The target was a bacterial protein containing a plasmid pRiA4b Orf3-like domain, and the sequence used may cover only one domain of it.

Target sequence: MILTLRVECVFGLHLENQCIRVIEIDEQMSLYDLHDAIQDAVGFDRDHPFAFFVANSASPFARRRWLTDAEGWDDQENYFRNTRLSDVYPLNRKHLYYLFDFGDDWTFEIRRGRRANPPEDRVRYPRVVSRTGPNPQQYPNIDGW

Its binding site lay largely on loops. Target Phe102 sat among the acidic Asp101, Asp104 and Asp105, with further nonpolar surface supplied by Pro49, Trp66 and Trp73 in one region and Leu13, Ile142 and Trp145 in another.

The binder, a 63-residue minibinder with two helices facing the site, began as: SKYKKLSKEELVAAYKKAKKELNASVIDIFSGKIKMKSQESFIEFILKNYMEYREVFTLIKAQ

All structures and binding effects reported here were computed, not measured. Each mutant was made from and compared with the parent sequence, meaning the best design at that point.

K19S replaced binder Lys19, which reached from the first helix to form salt bridges with target Asp101 and Asp104. Under this edit, predicted binding was far worse. No reliable bound arrangement emerged, probably because a short, neutral serine could neither reach the two carboxylates nor balance their charge.

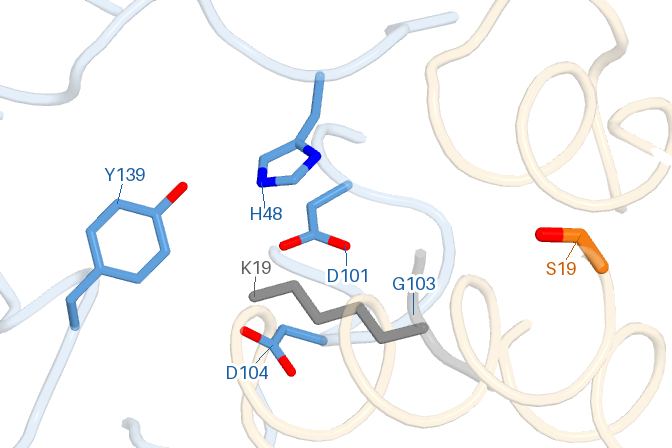
K19S, overlaid on the parent pose near target Asp101 and Asp104, with the old side chain in gray, the new one in orange and target residues in blue. Throughout, dashed lines are the polar contacts of just the one model drawn; the discussion ignores those that don't recur across predictions.

Y50N changed binder Tyr50, a second-helix residue that rested against target Pro60. The modelled interface was far worse than that of the parent sequence. The mutant could not be placed on the target with confidence; asparagine may have been too short to replace the contact made by the ring.

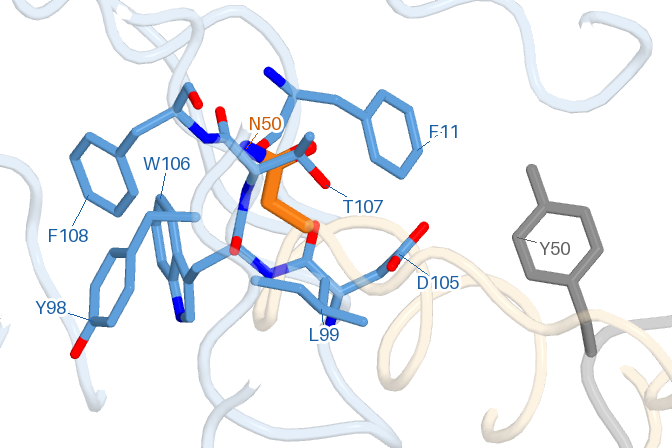
Y50N, superimposed on the parent pose, with target Phe11, Asp105 and Thr107.

G32R altered Gly32, in the loop between the binder helices, which only grazed target Asp74. Relative to the parent sequence, the edit made the predicted interaction far weaker, and the binding mode became uncertain. So slight a contact did not explain the loss, although the loop may have needed the small size or backbone freedom of glycine.

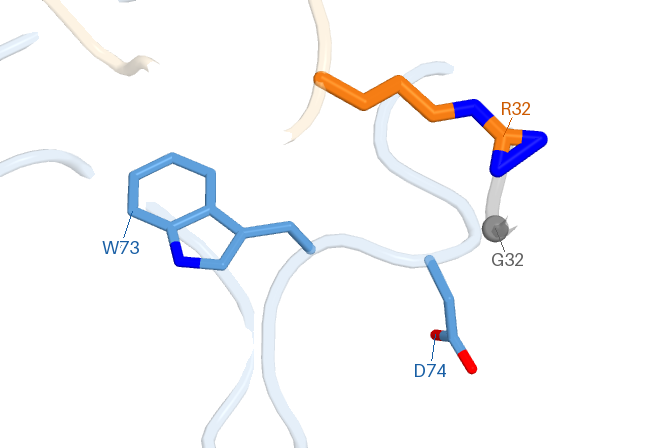
G32R, laid over the parent pose beside target Trp73 and Asp74.

I43S+Y50Q combined two edits on the second helix, where binder Ile43 had lightly touched target Arg64 and Trp66 and binder Tyr50 had lain against target Pro60. Under the pair, computed binding was far better, and this mutant became the parent sequence. Binder Ser43 hydrogen-bonded to target Trp66, and binder Gln50 to target Asp105 and the Phe102 backbone. Salt bridges also appeared from binder Glu40 to target Arg63 and from binder Arg54 to target Asp105. Exchanging modest packing for well-placed polar bonds probably drove the gain, with glutamine reaching partners that the shorter asparagine could not, but neither edit was tested alone.

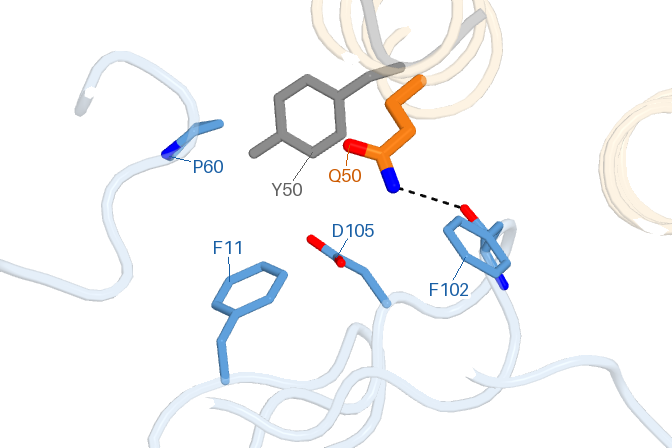
Y50Q, from I43S+Y50Q, with target Phe11, Pro60, Phe102 and Asp105.

F30Y+Q50N changed a residue in each helix. Binder Phe30 had nestled among target Ala51, Trp73, Gln76 and Phe102, while binder Gln50 bonded to target Phe102 and Asp105. The predicted interface fell far below that of the parent sequence, with no dependable pose. A hydroxyl may have been unwelcome in the largely nonpolar pocket, or the shorter amide may have lost its hydrogen bonds; the two effects could not be separated.

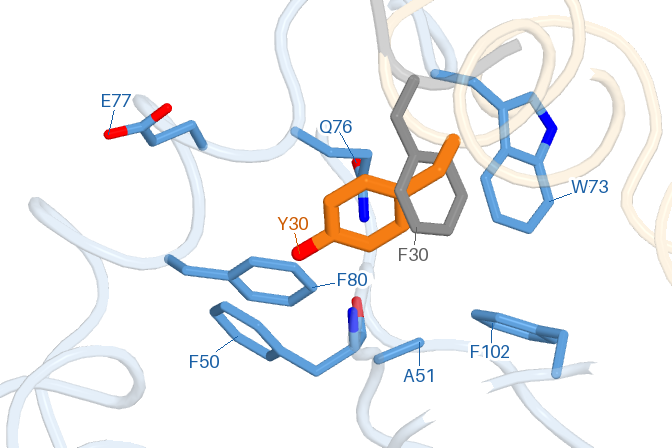
F30Y, from F30Y+Q50N, overlaid on the parent pose among target Ala51, Trp73, Gln76 and Phe102.

F57Y added a hydroxyl to binder Phe57, which lay late in the second helix against target Leu13 and His14. Relative to the parent sequence, the modelled interaction was neither clearly stronger nor weaker, and the edit was not kept. Tyrosine retained both contacts, touched target Trp145, and hydrogen-bonded to target His14 and the Leu13 backbone. These bonds perhaps only repaid the cost of removing water from the hydroxyl.

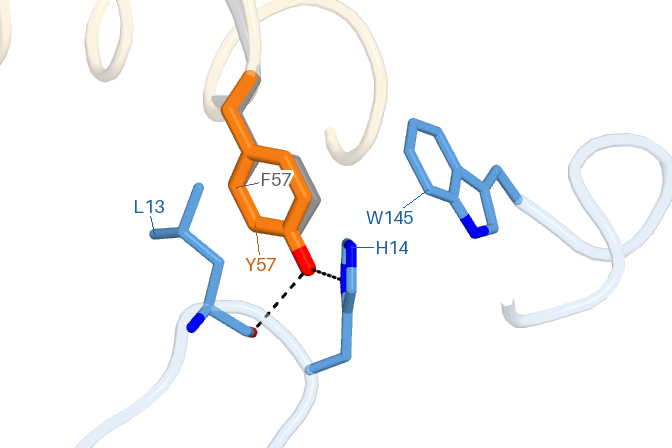
F57Y with target Leu13, His14 and Trp145.

S31T added a methyl group to binder Ser31, at the end of the first helix and in marginal contact with target Trp73 and Asp74. Under this edit, predicted binding was essentially unaffected, and serine was retained. Threonine stayed just as peripheral. The salt bridge from binder Glu40 to target Arg63 disappeared, suggesting that it contributed little.

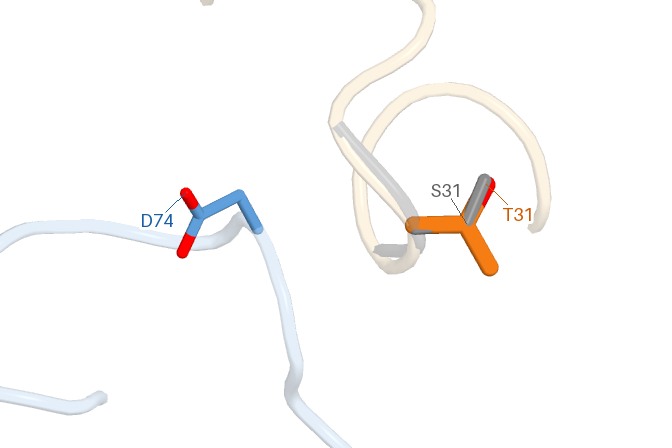
S31T beside target Asp74.

K16W put a large ring in place of binder Lys16, a first-helix residue that brushed target Ile142. The computed interface was about equal to that of the parent sequence, which stayed in place. Tryptophan lay against target Tyr139, but this contact may have been too exposed to add much.

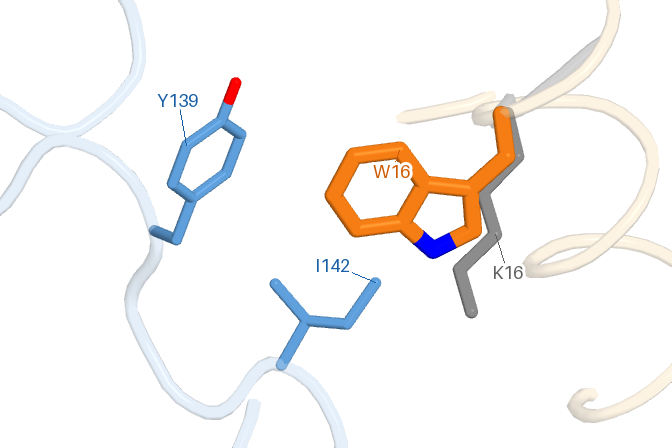
K16W with target Tyr139 and Ile142.

F30Y+Q50K again altered binder Phe30, in the pocket lined by target Trp73 and Phe102, and put a positive charge where binder Gln50 had bonded to target Asp105 and the Phe102 backbone. Relative to the parent sequence, the pair made the predicted interaction far weaker. No trustworthy complex was obtained, despite the acidic partner available to lysine. Tyrosine was a plausible common cause in this mutant and F30Y+Q50N, but both had also lost binder Gln50.

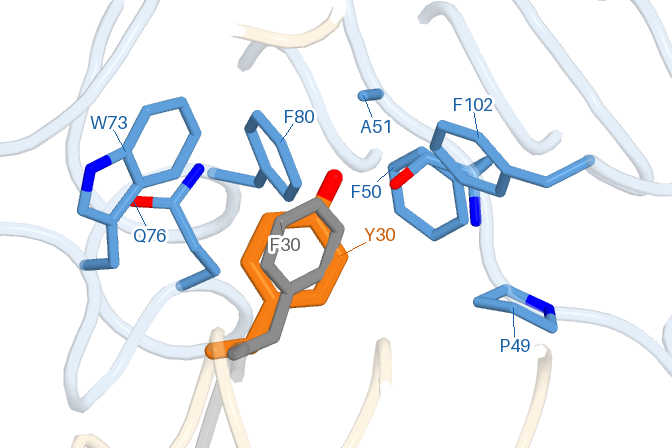
F30Y, from F30Y+Q50K, superimposed on the parent pose with target Pro49, Ala51, Trp73 and Phe102.

V26P+Q39E replaced binder Val26, which contacted target Pro49 and Phe102 from the first helix, and binder Gln39, which lay against target Trp66 and bonded to its backbone from the second. Under these edits, modelled binding was far worse. Binder Glu39 preserved the contacts of glutamine, whereas Pro26 no longer reached target Pro49. Binder Leu22 also lost target Phe102, binder Asn23 its bond to target His48, and binder Glu40 its salt bridge. Proline, which lacks the backbone NH used in helical hydrogen bonds, may have distorted the first helix, although a cost from the added charge was not excluded.

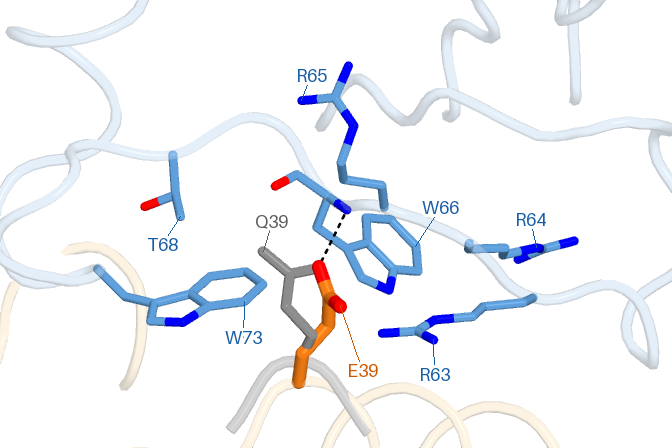
Q39E, from V26P+Q39E, with target Arg65, Trp66 and Trp73.

N23Y+E40W introduced two aromatic side chains. Binder Asn23, on the first helix, had hydrogen-bonded to target His48, Asp101 and the Phe102 backbone, and binder Glu40, on the second, had paired with target Arg63. The predicted interface was far poorer than that of the parent sequence. Binder Tyr23 leaned on target His48 and Pro49 without those bonds, and binder Trp40 found no lasting partner. Packing was also lost between binder Lys19 and target Asp104 and between binder Phe30 and target Ala51. Loss of the asparagine network seemed the likelier cause, since the Glu40 salt bridge had been dispensable in S31T.

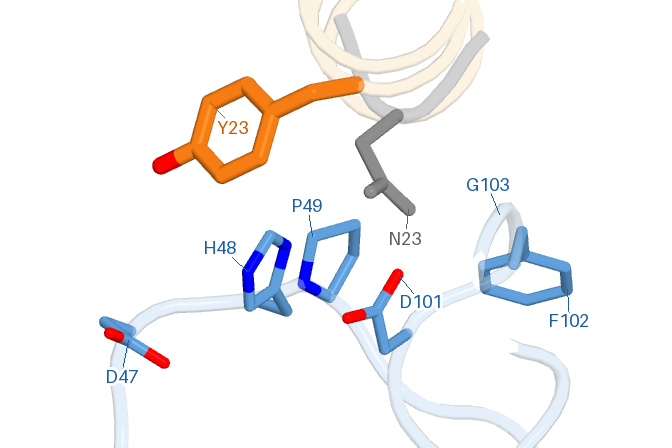
N23Y, from N23Y+E40W, with target His48, Pro49, Asp101 and Phe102.

V12I+N23Y paired the same replacement of the hydrogen-bonding Asn23 with an enlargement of binder Val12, a first-helix residue without a consistent target contact in the parent sequence. Relative to that sequence, the edits made the computed interaction weaker. Binder Ile12 only skimmed target Ile142, and binder Tyr23 rested on target Pro49, again without hydrogen bonds. Binder Gln50 also lost its bond to the target Phe102 backbone. Both tyrosine mutants thus pointed to a need for a compact polar group at position 23, though neither isolated the edit.

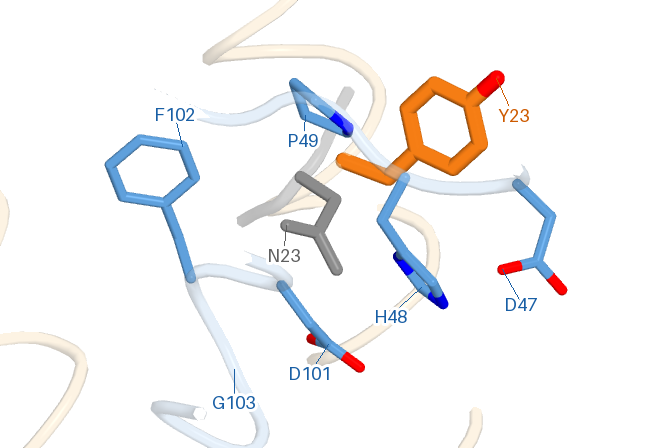
N23Y, from V12I+N23Y, with target His48, Pro49, Asp101 and Phe102.

Q39N shortened binder Gln39, which contacted target Trp66 and bonded to its backbone. Under this edit, expected binding was about the same, and glutamine was kept. Asparagine preserved both interactions and also touched target Arg65, while binder Tyr53 gained a bond to the target Gly103 backbone. Either amide length apparently suited this position.

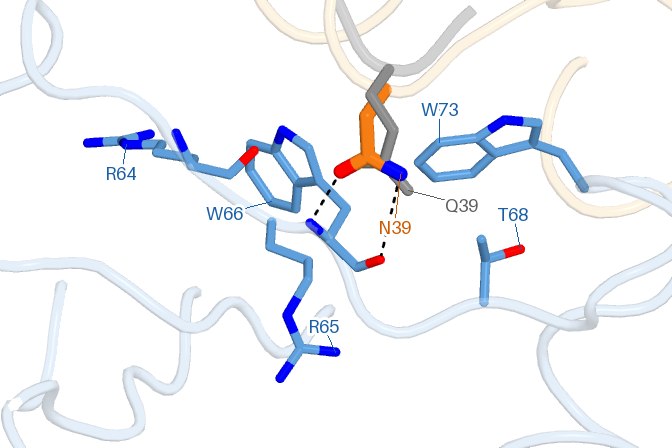
Q39N with target Arg65, Trp66 and Trp73.

S43F placed an aromatic ring where binder Ser43 had hydrogen-bonded to target Trp66. The modelled interface was worse than that of the parent sequence. Phenylalanine lost the bond and made only glancing contact with target Pro60; binder Leu47 also came away from target Phe61, and binder Glu40 from target Arg63. This single edit suggested that a small polar residue fitted here better than a bulky nonpolar one.

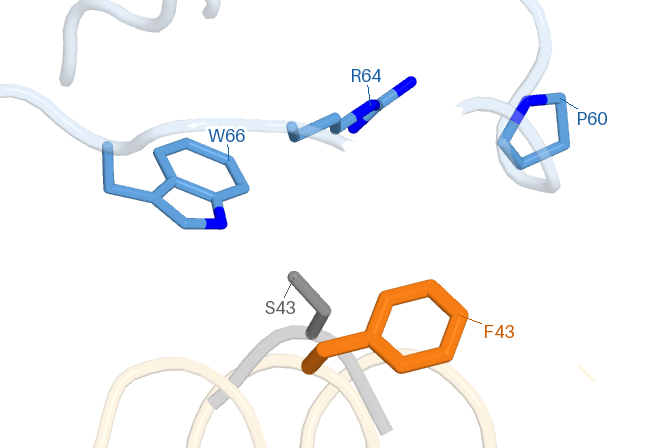
S43F with target Pro60, Arg64 and Trp66.

Y53I replaced binder Tyr53, which lay against target Leu13 and Gly103 from the second helix and hydrogen-bonded to target Asp104. Relative to the parent sequence, the edit made the predicted interaction stronger, and it was carried forward. Isoleucine kept only the Gly103 contact, but new packing appeared between binder Lys19 and target Gly103 and between binder Gln50 and target Asp105. The smaller side chain may have let these neighbours settle closer to the acidic segment, outweighing the lost bond.

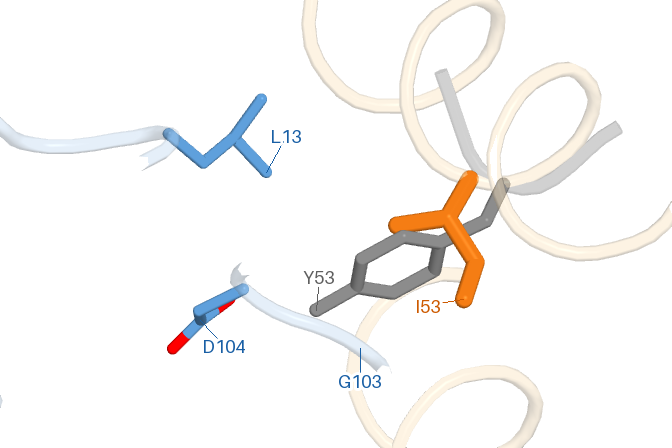
Y53I with target Leu13, Gly103 and Asp104.

K8W changed binder Lys8, near the start of the first helix, which ran along target Trp145 and hydrogen-bonded to its backbone. Under this edit, computed binding was far worse, and the binder had no well-defined placement. A rigid indole probably could not reproduce the combination of flexible chain and charged tip that lysine offered to the end of the target chain.

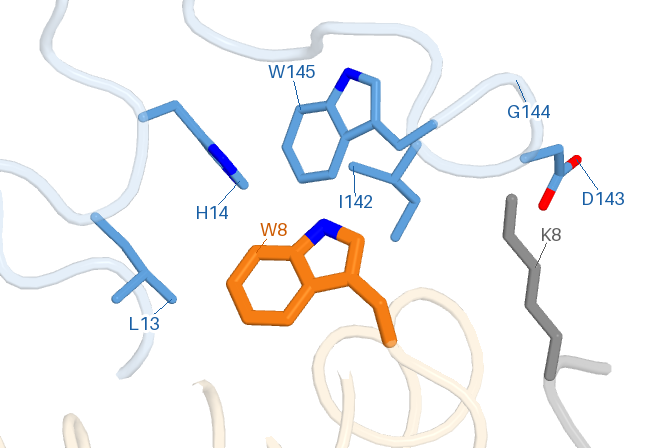
K8W, overlaid on the parent pose near target Ile142, Asp143 and Trp145.

V26I slightly enlarged binder Val26, which sat against target Pro49 and Phe102. The predicted interface was on a par with that of the parent sequence, and the edit was not adopted. Isoleucine met the same two residues, so the extra carbon seemed to be accommodated without benefit.

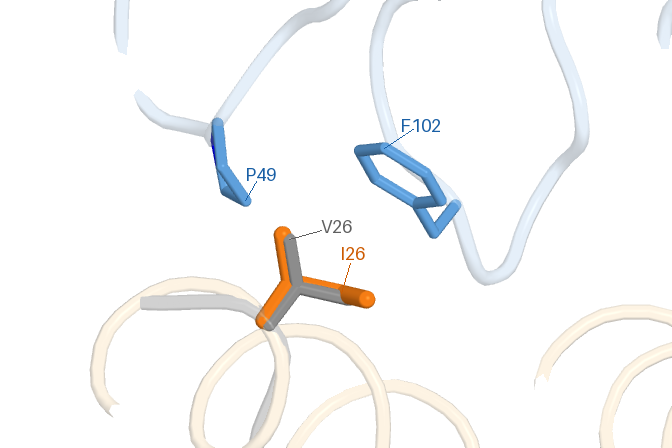
V26I with target Pro49 and Phe102.

I53V trimmed binder Ile53, which rested on target Gly103. Relative to the parent sequence, the edit made the modelled interaction neither appreciably stronger nor weaker, and isoleucine stayed. Valine made only faint contact with target Leu13 and Gly103. This suggested that the advantage over tyrosine came more from removing bulk than from any particular isoleucine contact.

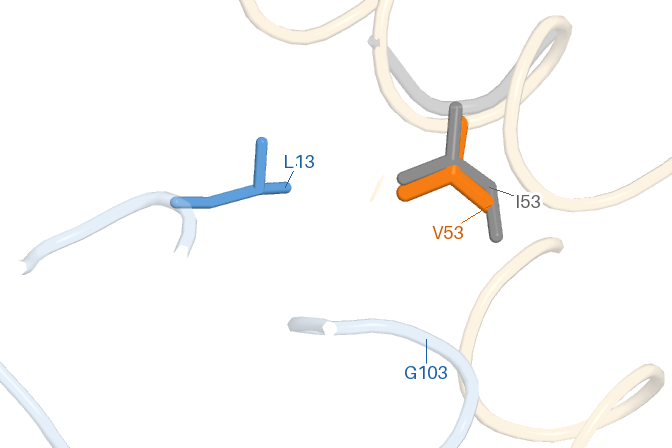
I53V with target Leu13 and Gly103.

The best design overall carried I43S+Y50Q+Y53I. It had a confidently modelled interface and was predicted to bind far better than the starting design.

Final sequence: SKYKKLSKEELVAAYKKAKKELNASVIDIFSGKIKMKSQESFSEFILKNQMEIREVFTLIKAQ

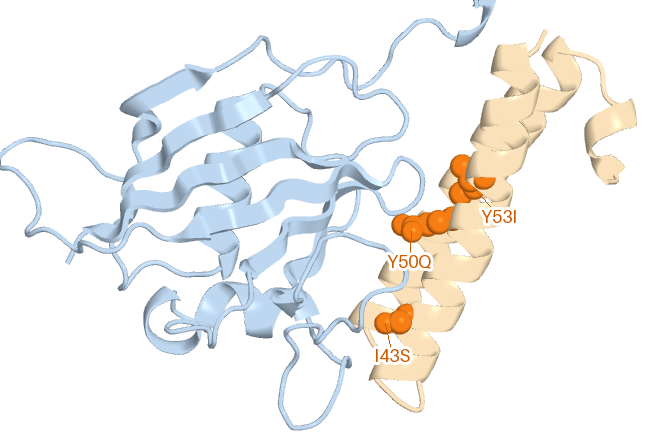
The final complex, with the target in pale blue, the binder in pale orange and the side chains changed by I43S+Y50Q+Y53I as orange spheres.

Taken together, the predictions favored a binder that surrounded target Phe102 with nonpolar side chains and supplied polar partners to the acidic residues on either side. Binder Leu22, Val26, Phe30, Phe42 and Ile46 provided the packing, with isoleucine equally acceptable at position 26. The polar side relied on a long cation at binder position 19 and, on the evidence of paired edits, on the amides of Asn23 and Gln50. Near target Trp66, the models favored a small hydrogen-bonding residue at binder position 43 and accepted either amide at 39. Elsewhere on the binder they preferred a compact branched residue at 53, glycine at 32, and lysine at 8, facing target Trp145.

The predictions argued against serine at binder position 19, asparagine at 50, and bulky replacements at 8, 32 or 43. Tyrosine at 23 or 30, proline at 26 and lysine at 50 were also suspect, although each was tested only alongside another edit. The larger side chains tried at 16, 31 and 57 brought no predicted advantage, even where they added contacts.